Antibody variants against a Synechococcales nucleotidyl transferase domain protein

The target was a polymerase nucleotidyl transferase domain-containing protein from Synechococcales.

Target sequence: MPVHAQRYWEQRLEEDRRLLEERRQNGLKQAQAAAKALRRQWPTVRAVHCFGSVLGDGFRDHSDLDLLVDGLPPEALLDAVSLAEQAGDLPVDLKRGEDLSDDLRARLLRTSQPL

Starting antibody Fv, numbered sequentially along each chain: VH: EVQLVQSGAEVKKPGSSVKVSCKASGYTFTSYFMHWVRQAPGQGLEWIGEILPSYGDTKYNQKFKDRATLTVDKSTSTAYMELSSLRSEDTAVYYCARRIRFQPGGGLDVWGQGTLVTVSS VL: DIQMTQSPSSVSASVGDRVTITCKASQSISDYLAWYQQKPGKSPKLLIYKADNLGSGVPSRFSDSGSGTDFTLTISSLQPEDFATYFCQQLLDLPWTFGGGTKVEIK

The predicted pose of the binder on its target:
């Protein structure tokens, strides 16, 4: 393999990896902005956590931003997803803590990051 | 669904320029290299160049280096190919196509429908 | 520039036939080769890249072999939807170049 062709593909692969990491970091910024917006819009919100692949492992371009929200009124769910999606480029998967079994909620919290 | 939708057919006079658009949807536009390829009537395919939309980095086939310009508009997820100083031999269907990520030697996995550019007096 | 020479330029075949298309590079391209299918009036569709990887939704009757300079696309049992023109592309060295195409026609 010619040296310039090897450098070309090495560079292209590194750019692919760098762009994926930039998307993940922007997702984390979206999570912080979304948490702030959710608390502002619904003062009953007590906690917001992010979880899932945005925290590092297995993140891909089509990955959702996974949010766990305590204190969100059940009727507000679709509006909350929309508000969180407006804060960035990732599609949002938002779960109300109150809708989860105690066991599932505890498992998600163990691997989550508070916002 | 991943799609690349190109602008419509154009008829141009020799010496003029053409700018073909390629609107991307269904994927993260800024993360994939966009390539441009043309096909003269009844003939094979010819690579024009590539652009990385995130930063605007380009590489061109030397044949087109002085006449082709690849650009993007990130806000509309649209890639553009401009070809200047048109000649009759530039008559071709022009395609945009997306490169597979994370694979050395990766091919072009999604193609636009093509834009016929006819150069005649 | 690396020249890609395809043969034959056309082949007449019947449904169920085994069809073989060859592509020869003017210098070694390792396994940096892709194959495309193009139907009349349509854009190309990626079949195989880097010698062994099938594109999305591509049936397993498509395979390739070779490395270096000599490559073969094989359709193990031709189907009605396989009548098309096939192109190879090298992706080792700029400019990326394509073969001249092989048209597969119904007999």
């Amino acid at each position: 393999m010619p040296v310039h062709a090897q450098r070309y593909w090495e560079q292209r692969l590194e750019e692919d990896r760098r762009l994926l990491e930039e998307r993940r970091q922007n997702g984390l910024k979206q999570a912080q902005a979304a948490a702030k917006a959710l608390r502002r819009q619904w003062p009953t919100v007590r906690a917001v956590h992010c979880f899932g692949s945005v925290l590092g492992d297995g993140f891909r371009d089509h990955s959702d931003l996974d949010l766990l929200v305590d204190g969100l009124p059940p009727e507000a769910l679709l509006d909350a997803v929309s508000l969180a999606e407006q804060a960035g480029d990732l599609p949002v998967d938002l779960k109300r803590g109150e809708d989860l079994s105690d066991d599932l909620r505890a498992r998600l919290l163990r691997t989550s990051q508070p916002l | 669904e991943v799609q690349l939708v190109q602008s419509g057919a154009e008829v141009k006079k020799p010496g003029s320029s053409v700018k073909v658009s390629c609107k991307a949807s269904g994927y993260t536009f800024t993360s994939y290299f966009m390539h441009w390829v043309r096909q003269a009537p009844g003939q094979g395919l010819e690579w024009i160049g590539e652009i990385l939309p995130s930063y605007g980095d380009t590489k061109y086939n030397q044949k087109f280096k002085d006449r082709a310009t690849l650009t993007v508009d990130k806000s509309t997820s649209t890639a553009y190919m401009e070809l200047s100083s048109l000649r009759s031999e530039d008559t071709a269907v022009y395609y945009c196509a997306r490169r597979i990520r994370f694979q050395p030697g990766g091919g072009l996995d999604v193609w636009g429908q093509g834009t016929l550019v006819t150069v005649s007096s | 520039d690396i020249q890609m020479t395809q043969s034959p330029s056309s082949v007449s075949a019947s449904v169920g036939d085994r069809v073989t298309i060859t592509c020869k590079a003017s210098q070694s391209i390792s396994d940096y080769l892709a194959w495309y299918q193009q139907k009349p009036g349509k854009s190309p569709k990626l079949l195989i890249y880097k010698a062994d990887n099938l594109g999305s939704g591509v049936p397993s009757r498509f395979s390739d072999s070779g490395s270096g300079t000599d490559f073969t696309l094989t359709i193990s049992s031709l189907q009605p939807e396989d009548f098309a023109t096939y192109f190879c592309q090298q992706l080792l060295d700029l400019p990326w170049t394509f073969g001249g195409g092989t048209k597969v026609e119904i007999k």

All structures and outcomes described here were predicted by a model, and none was measured in an experiment.

The first variant carried heavy-chain F102→I, in CDR-H3. The phenylalanine lay against the target's D16, R17 and L20, and its backbone hydrogen-bonded to D16. Predicted affinity was far lower than for the starting design, which was kept. The model could not place the variant reliably on the target. Isoleucine is also hydrophobic, so the missing ingredient may have been the reach and flat face of an aromatic ring.

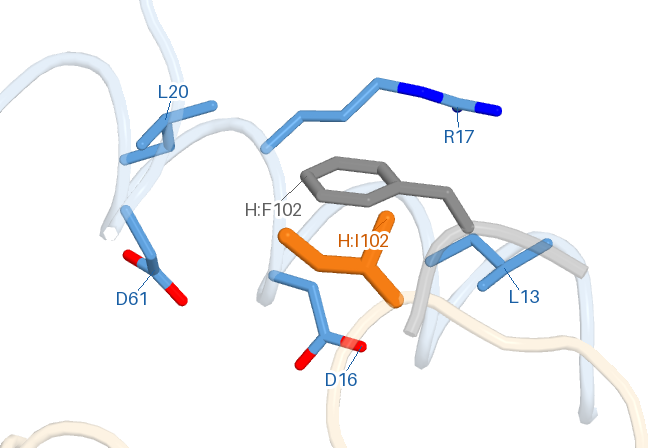
Heavy-chain F102→I, with the old side chain in gray, the new one in orange and target residues including D16, R17 and L20 in blue. In every panel, a dashed line is a polar contact in that particular model; some don't hold up in repeat predictions, and the text doesn't count them.

Heavy-chain Y55→R changed a CDR-H2 tyrosine that hydrogen-bonded to target R18 and E22 and rested on L19. The variant was about level by the score and was not adopted. The arginine formed a salt bridge with target E15 but sat near the like charge of R18, and heavy-chain L52 and R101 lost some contacts. The gains and losses may have cancelled.

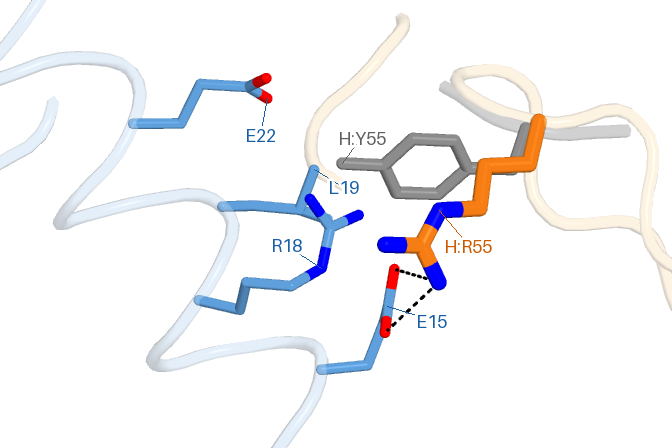
Heavy-chain Y55→R with target E15, R18, L19 and E22.

Heavy-chain F102→Y added a hydroxyl to the ring that covered target D16, R17 and L20. Predicted affinity hardly moved, and phenylalanine stayed. The tyrosine retained the backbone hydrogen bond and packing at D16, and traded R17 and L20 for a hydrogen bond to target D61. Either aromatic ring seemed able to serve here.

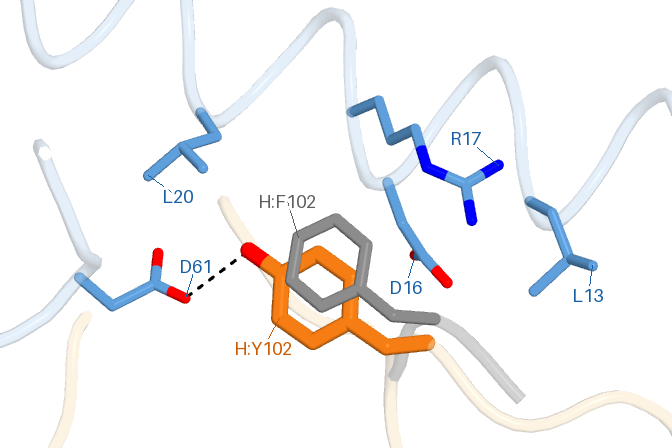
Heavy-chain F102→Y with target L13, D16, R17, L20 and D61.

Heavy-chain E50→R reversed a charge in CDR-H2, where the glutamate touched and hydrogen-bonded to target Y8 and formed a salt bridge with R12. This variant was far inferior by the score and was dropped. No dependable binding arrangement emerged, but a long, positive side chain would plausibly repel R12 and crowd Y8.

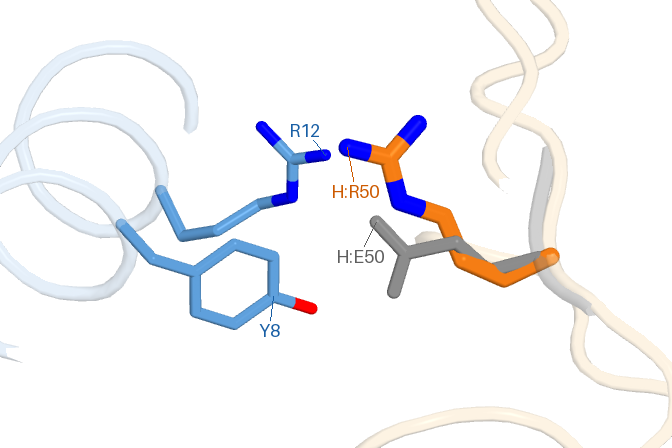
Heavy-chain E50→R, laid onto the earlier design's pose, with target Y8 and R12.

In CDR-L3, light-chain D93→T replaced an aspartate that leaned on target H4 and hydrogen-bonded to it. Predicted affinity was essentially unchanged, and the mutation was left out. The threonine made no lasting contact with the target, suggesting that the link to H4 contributed little.

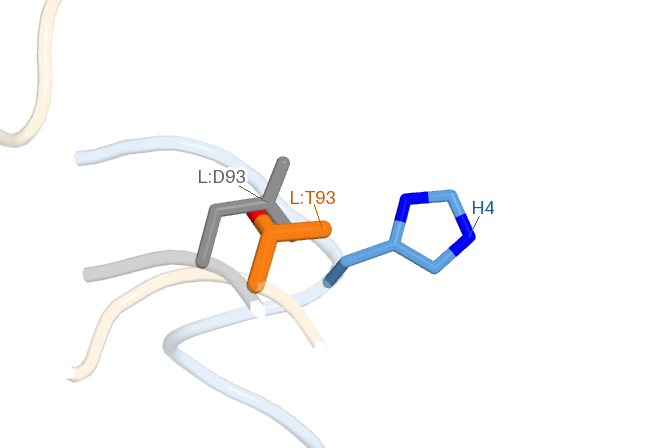
Light-chain D93→T with target H4.

Light-chain D31→N removed a negative charge from a CDR-L1 position that had no persistent contact with the target. By the score it was comparable to the starting design, which remained the best design so far. The asparagine did not engage the target either, which probably explains the indifference.

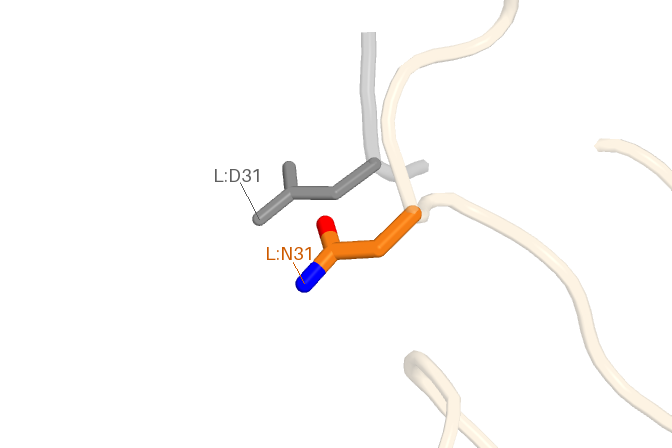
Light-chain D31→N, with no target residue near enough to be drawn.

Next came light-chain L91→Y in CDR-L3. The leucine sat against target W9 and hydrogen-bonded to it through the backbone. Predicted affinity was lower, so leucine was retained. The tyrosine preserved both interactions, and new hydrogen bonds appeared elsewhere. However, light-chain W96 lost contact with target Y8, heavy-chain Y55 left target L19, and heavy-chain R101 lost its salt bridge to target D16. The larger ring may have nudged the whole antibody into a poorer fit.

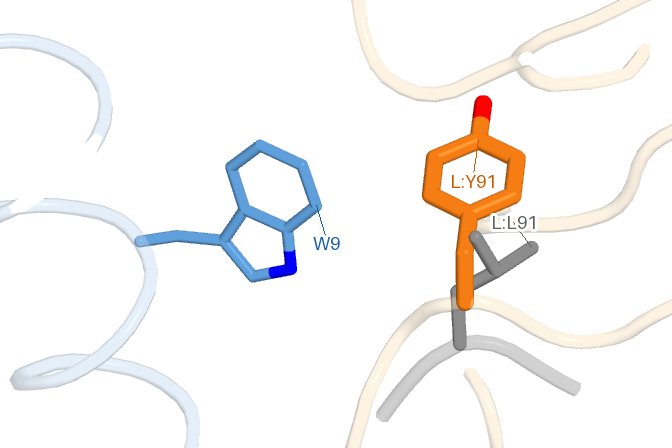
Light-chain L91→Y with target W9.

Heavy-chain G105→F put a ring on a CDR-H3 glycine that only grazed target W9. The result was far inferior by the score, and the variant was discarded. The model settled on no convincing complex. There may have been no room for the ring, or the loop may have needed a backbone shape that glycine adopts most easily.

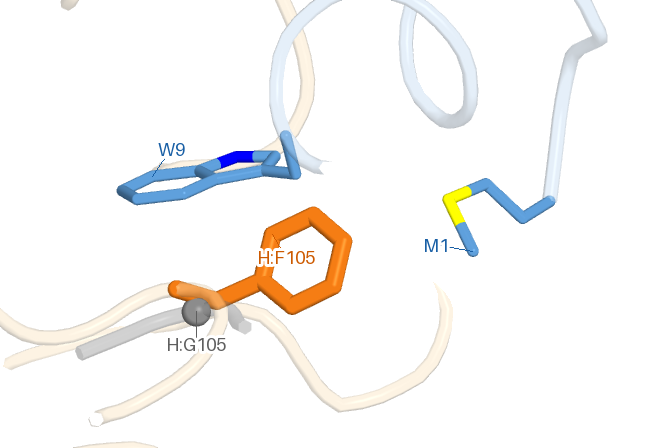
Heavy-chain G105→F with target M1 and W9.

With heavy-chain F102→N, a small polar amide took the place of the ring lying across target D16, R17 and L20. Predicted affinity came out far lower, and the starting design stood. The variant's position on the target was too uncertain to read contacts from. Together with the isoleucine and tyrosine results, this pointed to a need for an aromatic side chain.

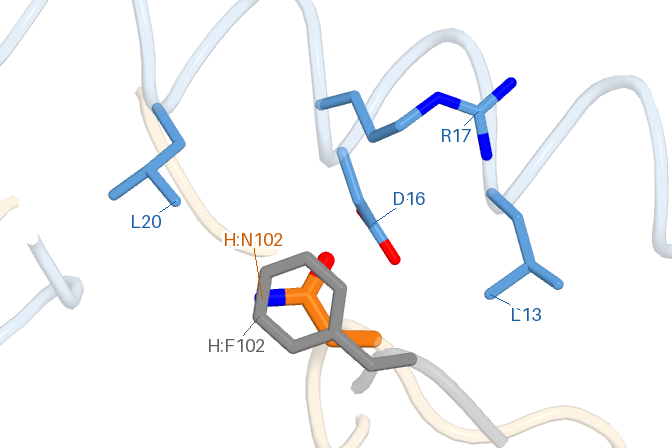
Heavy-chain F102→N with target L13, D16, R17 and L20.

Light-chain Y32→L altered a CDR-L1 tyrosine in contact with target M1 and W9. The two designs were roughly tied by the score, so tyrosine stayed. Leucine still reached M1 but not W9, and heavy-chain Y55 lost its hydrogen bond to target E22. Several other antibody residues surrounded W9, perhaps making this ring dispensable.

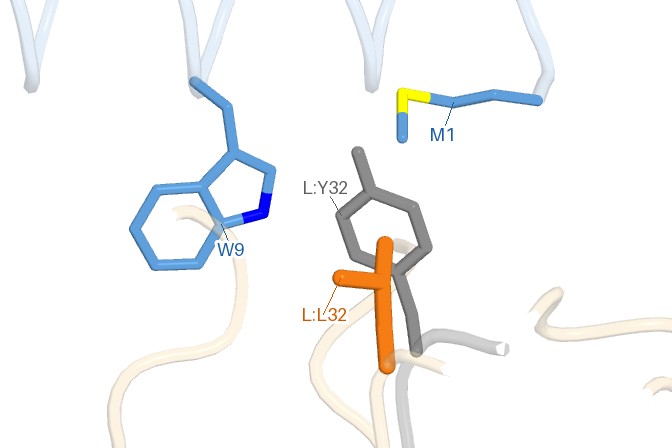
Light-chain Y32→L with target M1 and W9.

Heavy-chain Y55→H placed a smaller ring where tyrosine met target R18, L19 and E22. Predicted affinity was about the same, and the mutation was not carried forward. The histidine engaged only R18, through packing and a hydrogen bond. Elsewhere, heavy-chain K59 settled against target R12, and heavy-chain R101 lost its salt bridge to target D16. The exact partners at position 55 appeared to matter little.

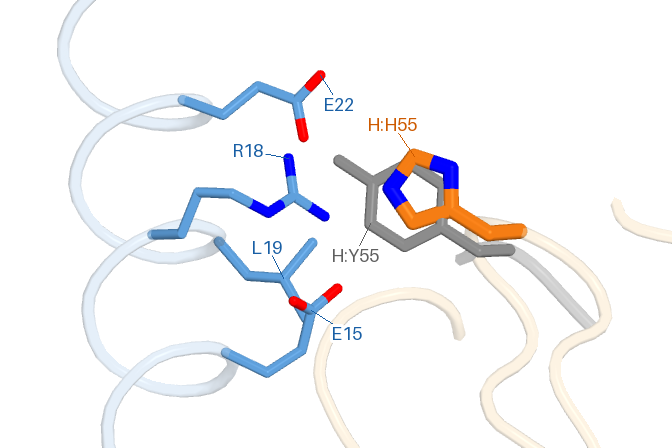
Heavy-chain Y55→H with target E15, R18, L19 and E22.

One position away in CDR-H2, heavy-chain S54→A removed the hydroxyl from a serine that just brushed target L19. Predicted affinity was higher, and this variant became the best design so far. The alanine nestled against L19, with no other change in contacts. A methyl group probably suited that exposed leucine better than a hydroxyl, which is costly to take out of water without a hydrogen-bonding partner.

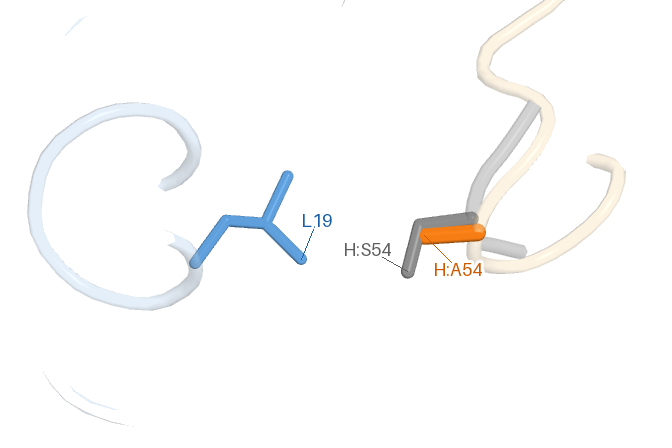
Heavy-chain S54→A with target L19.

On that background, heavy-chain R101→G removed a CDR-H3 side chain. The arginine lay along target D16, hydrogen-bonded to its backbone and formed salt bridges with both D16 and D61. The variant was far inferior by the score, and arginine was kept. No trustworthy complex was predicted. Losing the positive partner of two aspartates was a likely cause, and glycine may also have loosened the loop beside heavy-chain F102.

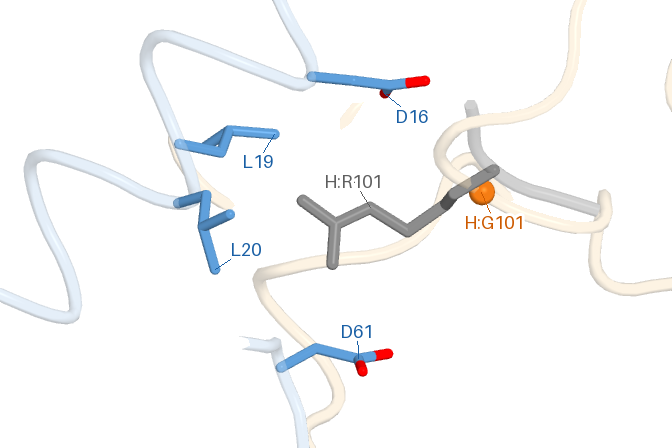
Heavy-chain R101→G with target D16, L19, L20 and D61.

Heavy-chain F33→W enlarged a CDR-H1 ring that rested against target R12. This variant was superior by the score, and the mutation joined heavy-chain A54 in the best design so far. The tryptophan held on to R12 and added a hydrogen bond to target E15, which a phenylalanine side chain cannot donate. Heavy-chain E50 lost its salt bridge with R12, while heavy-chain K59 no longer touched target Y8 or sat near the like charge of R12. The new bond, perhaps helped by reduced repulsion, seemed to outweigh the losses.

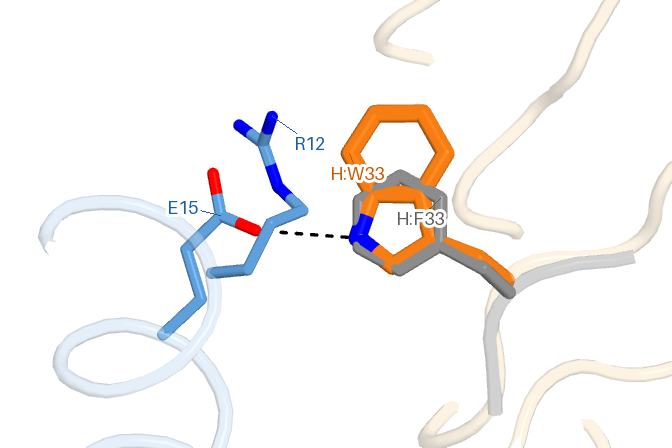
Heavy-chain F33→W with target R12 and E15.

Light-chain W96→F reduced the size of a CDR-L3 side chain that pressed against target Y8 and W9. Predicted affinity was higher, making this the best design so far, with both earlier mutations retained. The phenylalanine still touched Y8 and W9. Heavy-chain R99 gained a hydrogen bond to Y8, the backbone of light-chain L92 gained one to W9, and heavy-chain L52 reached target E15. In exchange, R99 gave up its salt bridge with target D16, and L92 its contact with target P2. The smaller ring may have let its neighbors close more snugly around the two target aromatics.

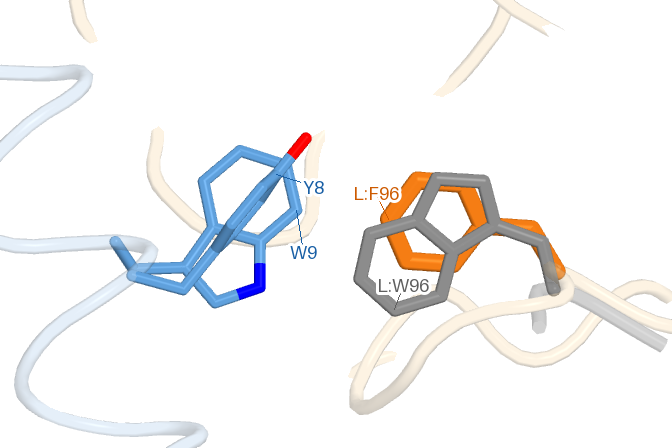
Light-chain W96→F with target Y8 and W9.

Heavy-chain Y55→S shortened the tyrosine, which by then touched target L19 and hydrogen-bonded to E22. Predicted affinity showed no real change, so the mutation was not taken up. The serine had no stable contact with the target. As with arginine and histidine, the result suggested that this position added little, however useful its contacts looked.

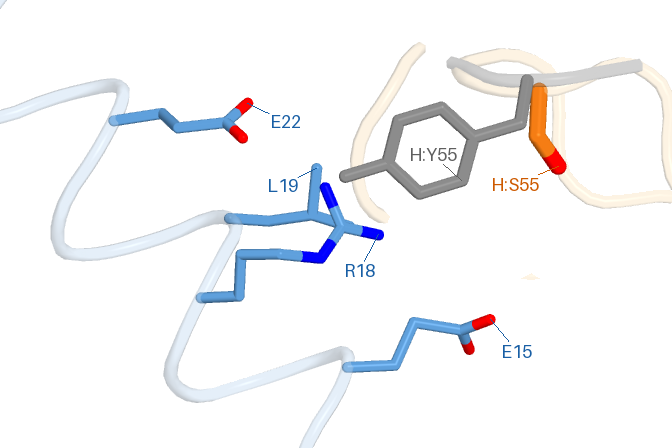
Heavy-chain Y55→S with target E15, R18, L19 and E22.

The best design overall combined heavy-chain S54→A, heavy-chain F33→W and light-chain W96→F. Its predicted affinity was far higher than that of the starting design, and its interface was modelled with confidence.

Final sequence: VH: EVQLVQSGAEVKKPGSSVKVSCKASGYTFTSYWMHWVRQAPGQGLEWIGEILPAYGDTKYNQKFKDRATLTVDKSTSTAYMELSSLRSEDTAVYYCARRIRFQPGGGLDVWGQGTLVTVSS VL: DIQMTQSPSSVSASVGDRVTITCKASQSISDYLAWYQQKPGKSPKLLIYKADNLGSGVPSRFSDSGSGTDFTLTISSLQPEDFATYFCQQLLDLPFTFGGGTKVEIK

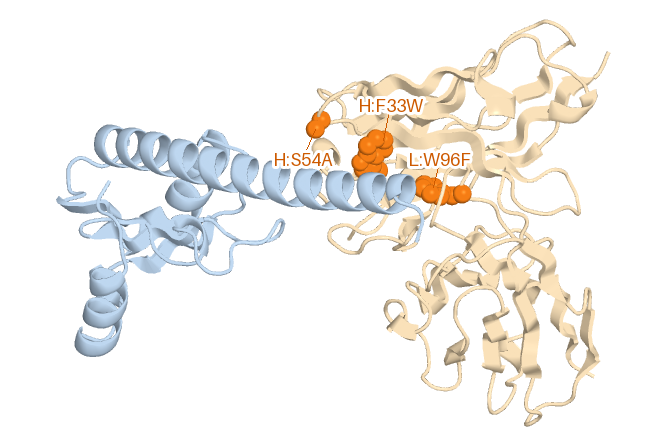
The whole final complex, with the target in pale blue, the antibody in pale orange and the side chains that differ from the start as orange spheres.

Against this target, the predictions favored a binder anchored around D16 by CDR-H3. That meant arginine at heavy-chain 101 to pair with target D16 and D61, phenylalanine or tyrosine at heavy-chain 102, and glycine at heavy-chain 105. Along the same target helix, they favored tryptophan at heavy-chain 33 to cover R12 and hydrogen-bond to E15, a small nonpolar alanine at heavy-chain 54 against L19, and glutamate at heavy-chain 50 to hydrogen-bond to Y8. Around target Y8 and W9, moderately sized hydrophobic residues were preferred: phenylalanine over tryptophan at light-chain 96, and leucine over tyrosine at light-chain 91.

The predictions argued against losing the ring at heavy-chain 102 or the side chain at heavy-chain 101, placing arginine at heavy-chain 50 beside target R12, and adding bulk at heavy-chain 105 or light-chain 91. Heavy-chain 55 and light-chain 31, 32 and 93 accepted the mutations tried with little change in predicted affinity, so they appeared to offer the most freedom.